Q: What surface does this minibinder cover on its target, a PaeR7I family type II restriction endonuclease from Rhodanobacter?

Target: MLVVHEKRLLGVFEFKSQVGSFGNNFNNRSEEVIGSAADLWVAHHHGAYGGLPRSRSEVREYSSALLNPVIQSDPRPPFLAWLMLLEECDASMRSVRCDEPHFPVFEEFRDASYARRYQILCERLVERQLYSAAALELTPTGKDTHRALSKATSLRNMFSEFAGRILAAVQGA

Starting binder: GLELIFAFAGRDFTAEQDDDGKWTLYEYAFTSPNETAEDLDGTPIAEFETPDEFLTVLIRIRNEARAEAEAQ

This is the structural model for those sequences.
């Protein structure tokens, strides 16, 4: 999602959804989120915000040329956000044995649920300054409700941080 | 104001905020690669004021796409 104010790109939000198949997709999601951040930072460095990052099929869908806005060059990097909508069910919430940890720096992945693994991923993306904010929202099966596991990885925290960026950008104009 | 521009669950959207802080979500039904947002008016499909309300709209869109796929 692009957030634009008077042809200025203020934010880029990636929305990911995971419904079932949690094991096969976690490593792919982790690789894709890092690749998407790198593609956006390269585009910013070259002043090429007219094209979106295209690291994944969902990112291609997001960057449809039919909705491609005219965006002015800006030396300031946009707010980069990543949101995971994770199905809340037994399969996503139960402990999952990790036979071979792929991320030794993330010792907390061992026997963590997929919900906990995505929460840790969001925390590390912000800690390592790859994203301005990252959120995990659990979505119970068959409902239109959501909840966060913590304030730090919540939708509300992500948009509160972004609101501060919007305020600074508008006042600076 | 602020403009949101995105694709989600195979559908294309914009959203615009009015002077009262209310958002309207518009959907675009492109029928060919030669059509653009300049060639079509968006159809208003939802209104929201808060991030929580926006996320509820996105969850409904995802659930609709899942239900449609399961019916086929």
């Amino acid at each position: 999602m692009l957030v634009v104010h008077e042809k200025r790109l203020l934010g880029v939000f990636e929305f990911k959804s995971q419904v079932g198949s949690f094991g096969n997709n976690f490593n792919n999601r982790s690789e894709e989120v890092i690749g998407s951040a790198a593609d956006l930072w390269v585009a910013h460095h070259h002043g090429a915000y007219g094209g979106l990052p295209r690291s994944r099929s969902e990112v291609r869908e997001y960057s449809s040329a039919l909705l491609n806005p005219v965006i002015q060059s800006d030396p300031r990097p946009p707010f980069l956000a990543w949101l995971m909508l994770l199905e809340e069910c037994d399969a996503s919430m139960r402990s999952v044995r990790c036979d071979e940890p792929h991320f030794p720096v993330f010792e907390e992945f061992r026997d963590a649920s997929y919900a906990r693994r995505y929460q840790i991923l969001c925390e590390r993306l912000v800690e390592r300054q790859l994203y301005s904010a990252a959120a995990l929202e659990l979505t119970p099966t068959g409902k239109d409700t959501h909840r966060a596991l913590s304030k730090a990885t919540s939708l509300r925290n992500m948009f509160s941080e972004f609101a501060g960026r919007i305020l600074a950008a508008v006042q600076g104009a | 104001g602020l403009e949101l521009i995105f694709a989600f669950a195979g559908r294309d959207f914009t959203a615009e905020q009015d002077d009262d802080g209310k958002w309207t979500l518009y959907e675009y039904a492109f029928t060919s690669p030669n059509e653009t947002a300049e060639d079509l008016d968006g159809t208003p499909i939802a209104e929201f004021e808060t991030p929580d309300e926006f996320l509820t709209v996105l969850i409904r869109i995802r659930n609709e796409a899942r239900a449609e796929a399961e019916a086929q």

A: The binder's first strand pairs with the target's N-terminal strand, while its helix lies across neighboring strands, a polar loop and part of a helix. All structures and binding outcomes here are computed, not measured.

Q: Binder Arg60 forms a salt bridge with target Asp144, Glu35 grazes target Leu66, and Ala9 makes no steady contact. Would the A9I, E35Q, R60F mutant be preferred over the start?

A: No, the start is predicted to bind better and remains the working design. Phe60 loses target Asp144, Gln35 grazes target Ala65, and Ile9 finds no partner. Binder Phe8 also leaves target Phe15. These losses may matter, but no single replacement can be blamed.

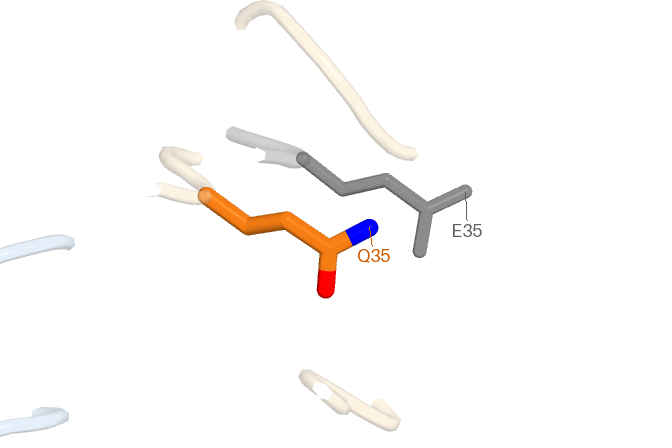
E35Q, with the old side chain gray and the new orange; target residues, blue in close-ups, are too distant to appear here. Only one of the repeated predictions is pictured each time, with dashes for its possible hydrogen bonds; the description keeps to bonds found in a majority of the models.

Q: Arg62, on the binder's helix, hydrogen-bonds to target Ser17 and Thr139 and rests against Val19. Does R62Q compromise recognition?

A: Yes, predicted recognition suffers. Gln62 keeps only the bond to target Ser17, probably because it is too short to span all three partners.

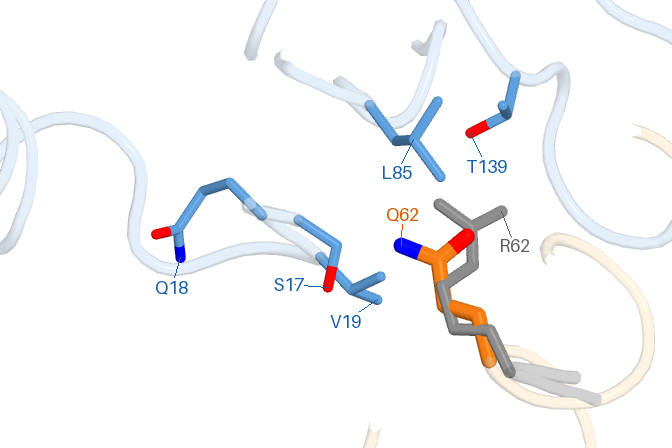
R62Q beside target Ser17, Val19 and Thr139.

Q: I'm thinking about D52N in the helix, where Asp52 touches target His146 and pairs with target Arg156. Is it worth it?

A: Not for binding; no change is expected. Asn52 loses the salt bridge but stays against target His146, suggesting that the charge adds little.

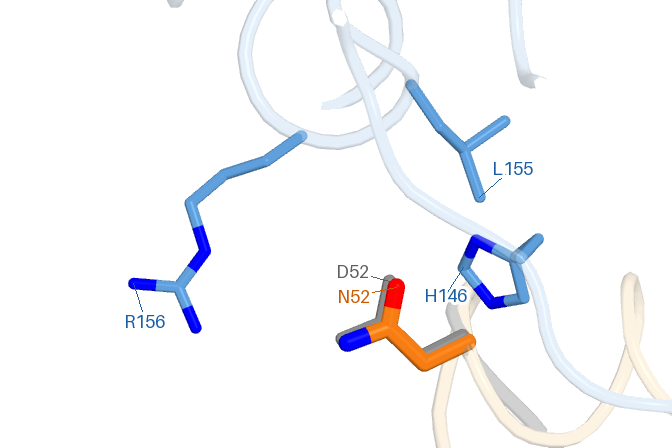
D52N near target His146, Leu155 and Arg156.

Q: Phe6, in the binder's first strand, lies against target Met1. What does F6Y do to the strength of the complex?

A: It is predicted to weaken it greatly. No reliable binding arrangement emerges, so contacts cannot explain the result. The added hydroxyl may be unwelcome in a tight, nonpolar spot.

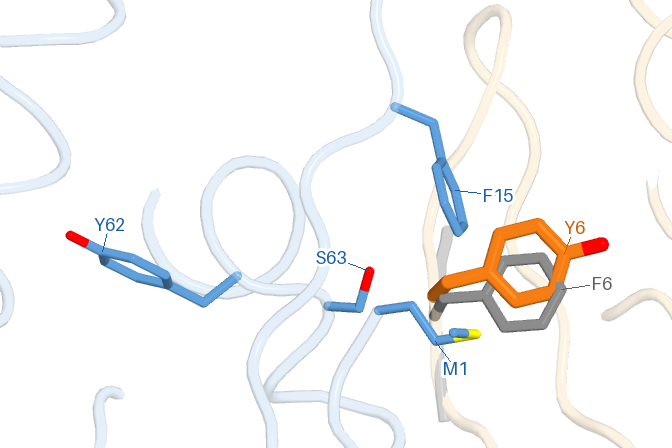
F6Y near target Met1, Phe15 and Tyr62.

Q: Helix residue Ile59 sits against target Thr139, Asp144 and His146. Were the binder to carry I59D, how would it fare?

A: Likely far worse than the working design, with no dependable placement predicted. Aspartate presumably sacrifices nonpolar packing while bringing a negative charge close to target Asp144.

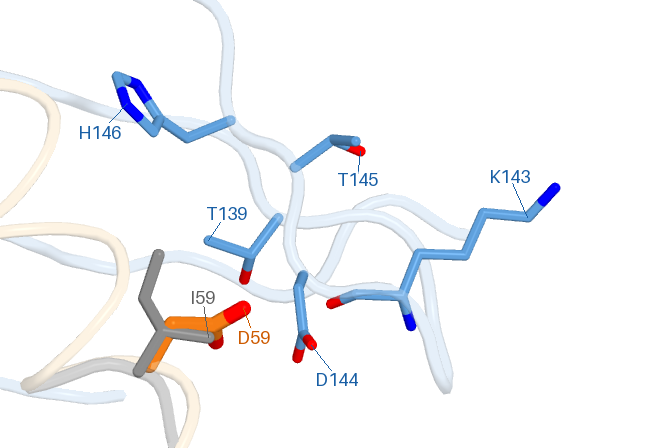
I59D beside target Thr139, Asp144 and His146.

Q: Back at binder Arg60 and its salt bridge to target Asp144, is the R60N mutant a stronger binder?

A: No, it is predicted to bind about as well. Asn60 still touches target Asp144, so a polar contact may suffice without the charge.

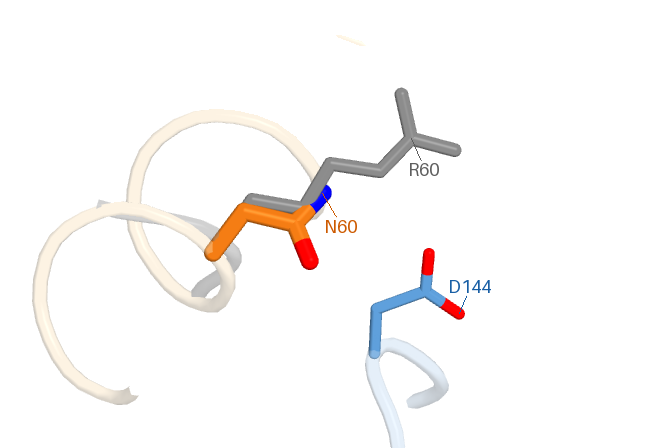
R60N next to target Asp144.

Q: Leu2, just before the binder's first strand, leans on target His5. Would L2Q be preferred for engaging the target?

A: No, the working design is predicted to bind far better. The mutant cannot be placed with confidence. Leucine may supply nonpolar cover at the end of the paired strands that glutamine cannot.

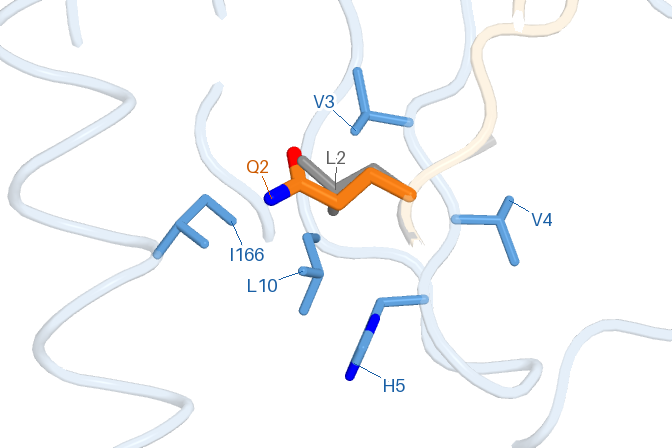
L2Q among target Val3, His5, Leu10 and Ile166.

Q: Does F6L, another replacement of the phenylalanine against target Met1, compromise recognition?

A: No, predicted recognition improves, and F6L enters the working design. Leu6 reaches both Met1 and Phe15 of the target. Considering tyrosine's result, this site seems to suit a smaller, wholly nonpolar side chain.

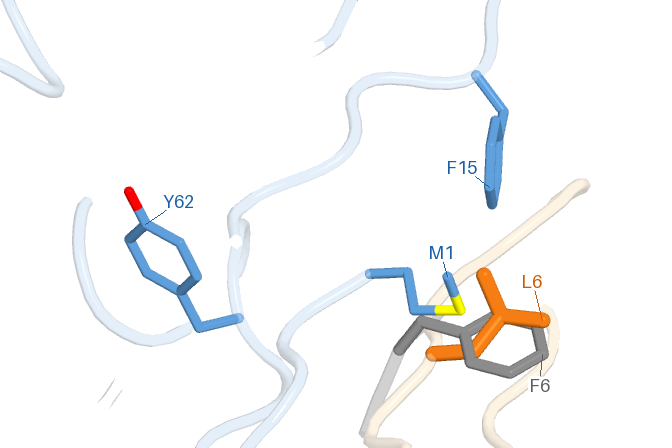
F6L near target Met1, Phe15 and Tyr62.

Q: Are S32D, E49V and R66E worth making together? Binder loop residues Ser32 and Glu49 have no steady contacts, while helix residue Arg66 touches target Val19 and forms a salt bridge with target Glu87.

A: Probably, yes. A gain in binding is predicted, and all three are carried forward. Glu66 keeps target Val19 but loses the salt bridge, and Asp32 and Val49 stay off the interface. The contacts do not explain the gain, and no one replacement can take the credit.

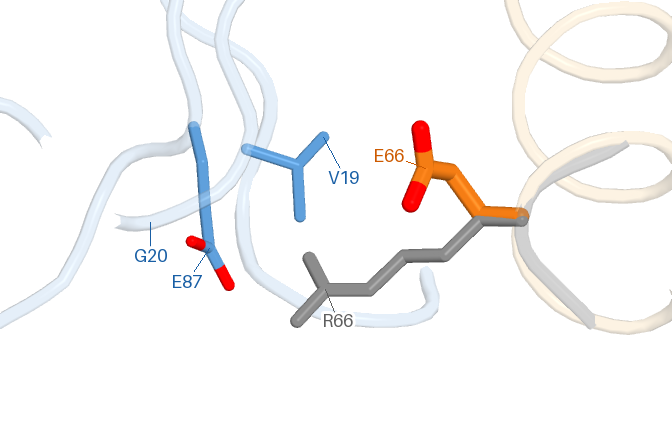
R66E near target Val19, Gly20 and Glu87.

Q: Binder Arg62 still bonds to target Ser17 and Thr139 and touches Val19. What does R62W do to the complex?

A: It weakens it sharply in the prediction. Trp62 keeps the bond to target Ser17 and spreads over Gln18, Val19, Leu85 and Thr139, but the Thr139 hydrogen bond goes, and binder Phe54 leaves target Phe15. Glutamine loses that same bond, suggesting that extra bulk cannot replace arginine's polar reach.

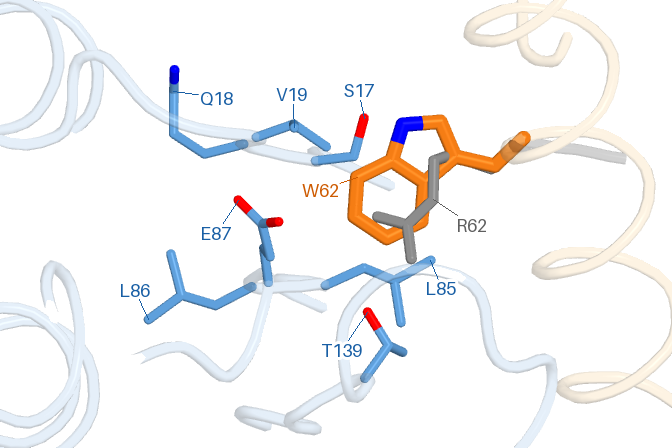
R62W among target Ser17, Gln18, Val19, Leu85 and Thr139.

Q: Binder loop residue Phe30 rests on target Ala65 and Leu66, while binder strand residues Tyr28 and Pro44 currently lack steady contacts. How would a mutant with Y28K, F30Y and P44L fare?

A: It is expected to bind less well than the working design. None of the new residues holds a contact, and binder Asp52 slips off target His146. Lost loop packing could be responsible, though any of the three might disturb the fold.

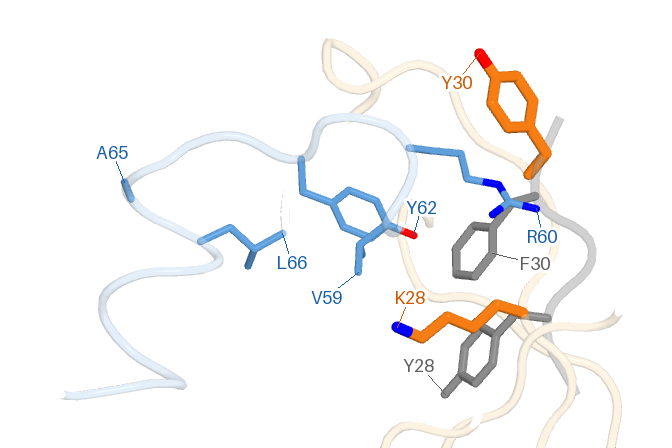
F30Y and Y28K near target Tyr62, Ala65 and Leu66.

Q: Ala7, in the binder's first strand, has no lasting contact with the target. Is the A7P mutant a stronger binder?

A: No, its modelled binding is about the same, so alanine stays. Pro7 also finds no partner. Proline often disrupts strands, but this position may lie just beyond the backbone pairing with the target.

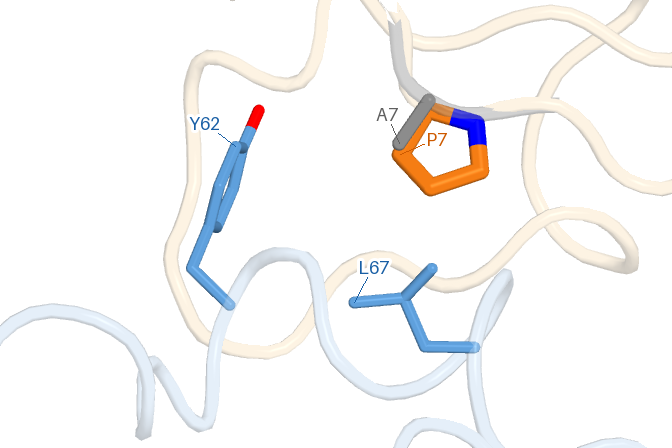
A7P near target Tyr62 and Leu67.

Q: Asp12, in the binder's second strand, only brushes target Leu66. Would D12K be preferred over the working design?

A: No; neither is predicted to bind better, and aspartate stays. Lys12 merely skims target Glu61, probably too lightly for the opposite charges to matter.

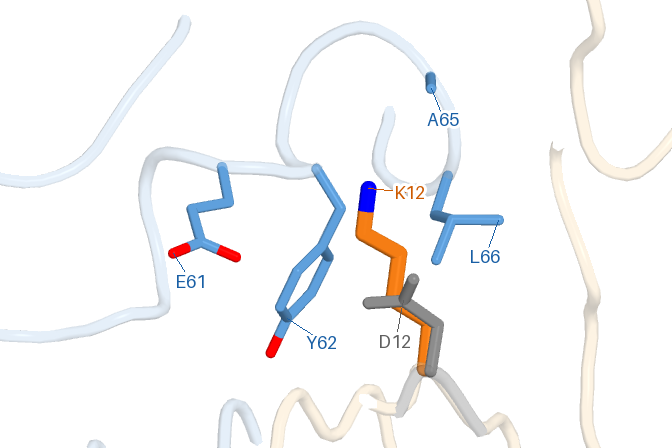
D12K near target Glu61 and Leu66.

Q: Leu55, on the binder's helix, nestles against target Leu85, Glu137, His146 and Leu155. Does L55G compromise recognition?

A: No, recognition is predicted to improve, and L55G joins the working design. Gly55 hardly reaches target His146 and Leu155, but binder Asp52 gains a backbone hydrogen bond with His146, and binder Ala7 meets target Tyr62. Glycine usually costs a helix some stability, yet removing bulk here may let the binder settle more comfortably.

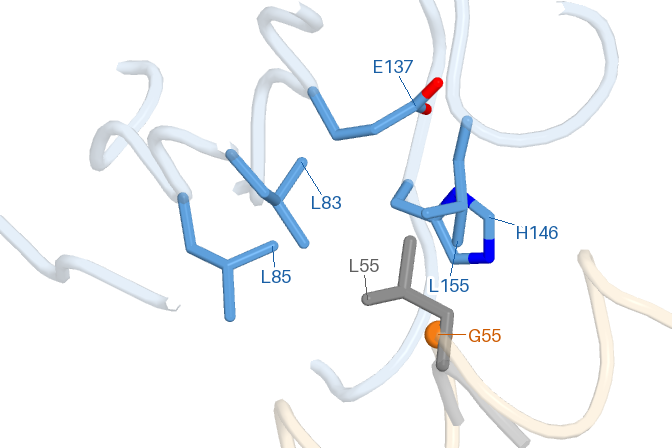
L55G among target Leu85, Glu137, His146 and Leu155.

Q: In the binder's strands, Glu3 pairs with the backbone of target Val4, Leu6 contacts target Met1 and Phe15, and Phe13 grazes target Leu66. Is combining E3P, L6Y and F13Y worth it?

A: Probably not; binding is predicted to fall steeply. The tyrosines keep their predecessors' contacts, but Pro3 loses the backbone bond and the binder shifts. Its Pro51 gains target Leu155 and Arg156, while its Ala7, Phe30 and Phe54 lose target Tyr62, Ala65 and Met1, respectively. Proline's missing amide hydrogen may spoil the strand pairing, and tyrosine at position 6 is already suspect, but their effects cannot be separated.

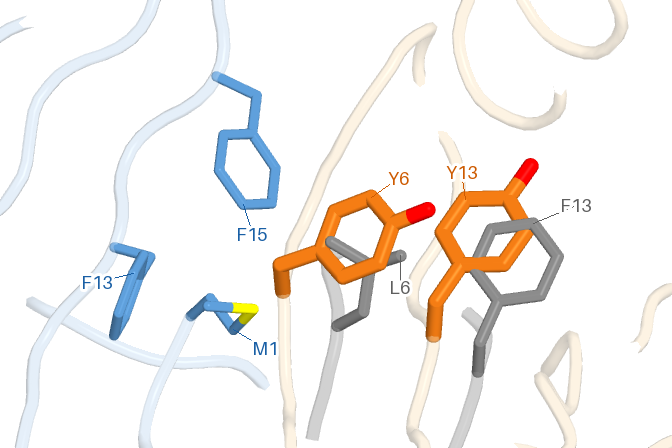
Binder replacements L6Y and F13Y with the target's Met1, Phe13 and Phe15.

Q: Which design comes out best overall?

A: The one carrying F6L, S32D, E49V, L55G and R66E. It is predicted to bind far better than the start, with a confidently modelled interface.

Final binder: GLELILAFAGRDFTAEQDDDGKWTLYEYAFTDPNETAEDLDGTPIAEFVTPDEFGTVLIRIRNEAEAEAEAQ

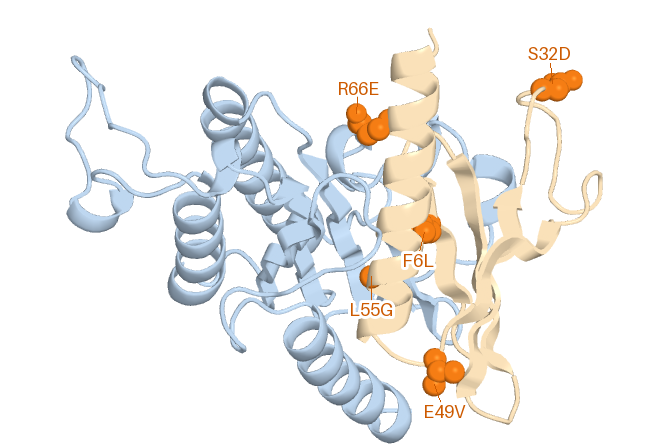
The final complex, with the target pale blue, the binder pale orange and side chains that differ from the start as orange spheres.

Q: So what does this target want from a binder?

A: The predictions favor a strand whose Glu3 and Ile5 pair with the backbone of target Val4 and Leu2, with leucine at binder positions 2 and 6. Binder Leu4, Leu6, Phe8, Phe54 and Leu58 form a nonpolar cover over target Met1 and Phe15, while binder Phe30 rests on target Ala65 and Leu66.

On the binder's helix, they favor nonpolar Ile59, Arg62 bonded to target Ser17 and Thr139, and glycine over leucine at 55. The salt bridges from positions 52 and 60 each appear dispensable. The predictions argue against adding polarity at 2, 6 or 59, exchanging Arg62 for a shorter or bulkier residue and, less certainly, putting proline where the strands pair.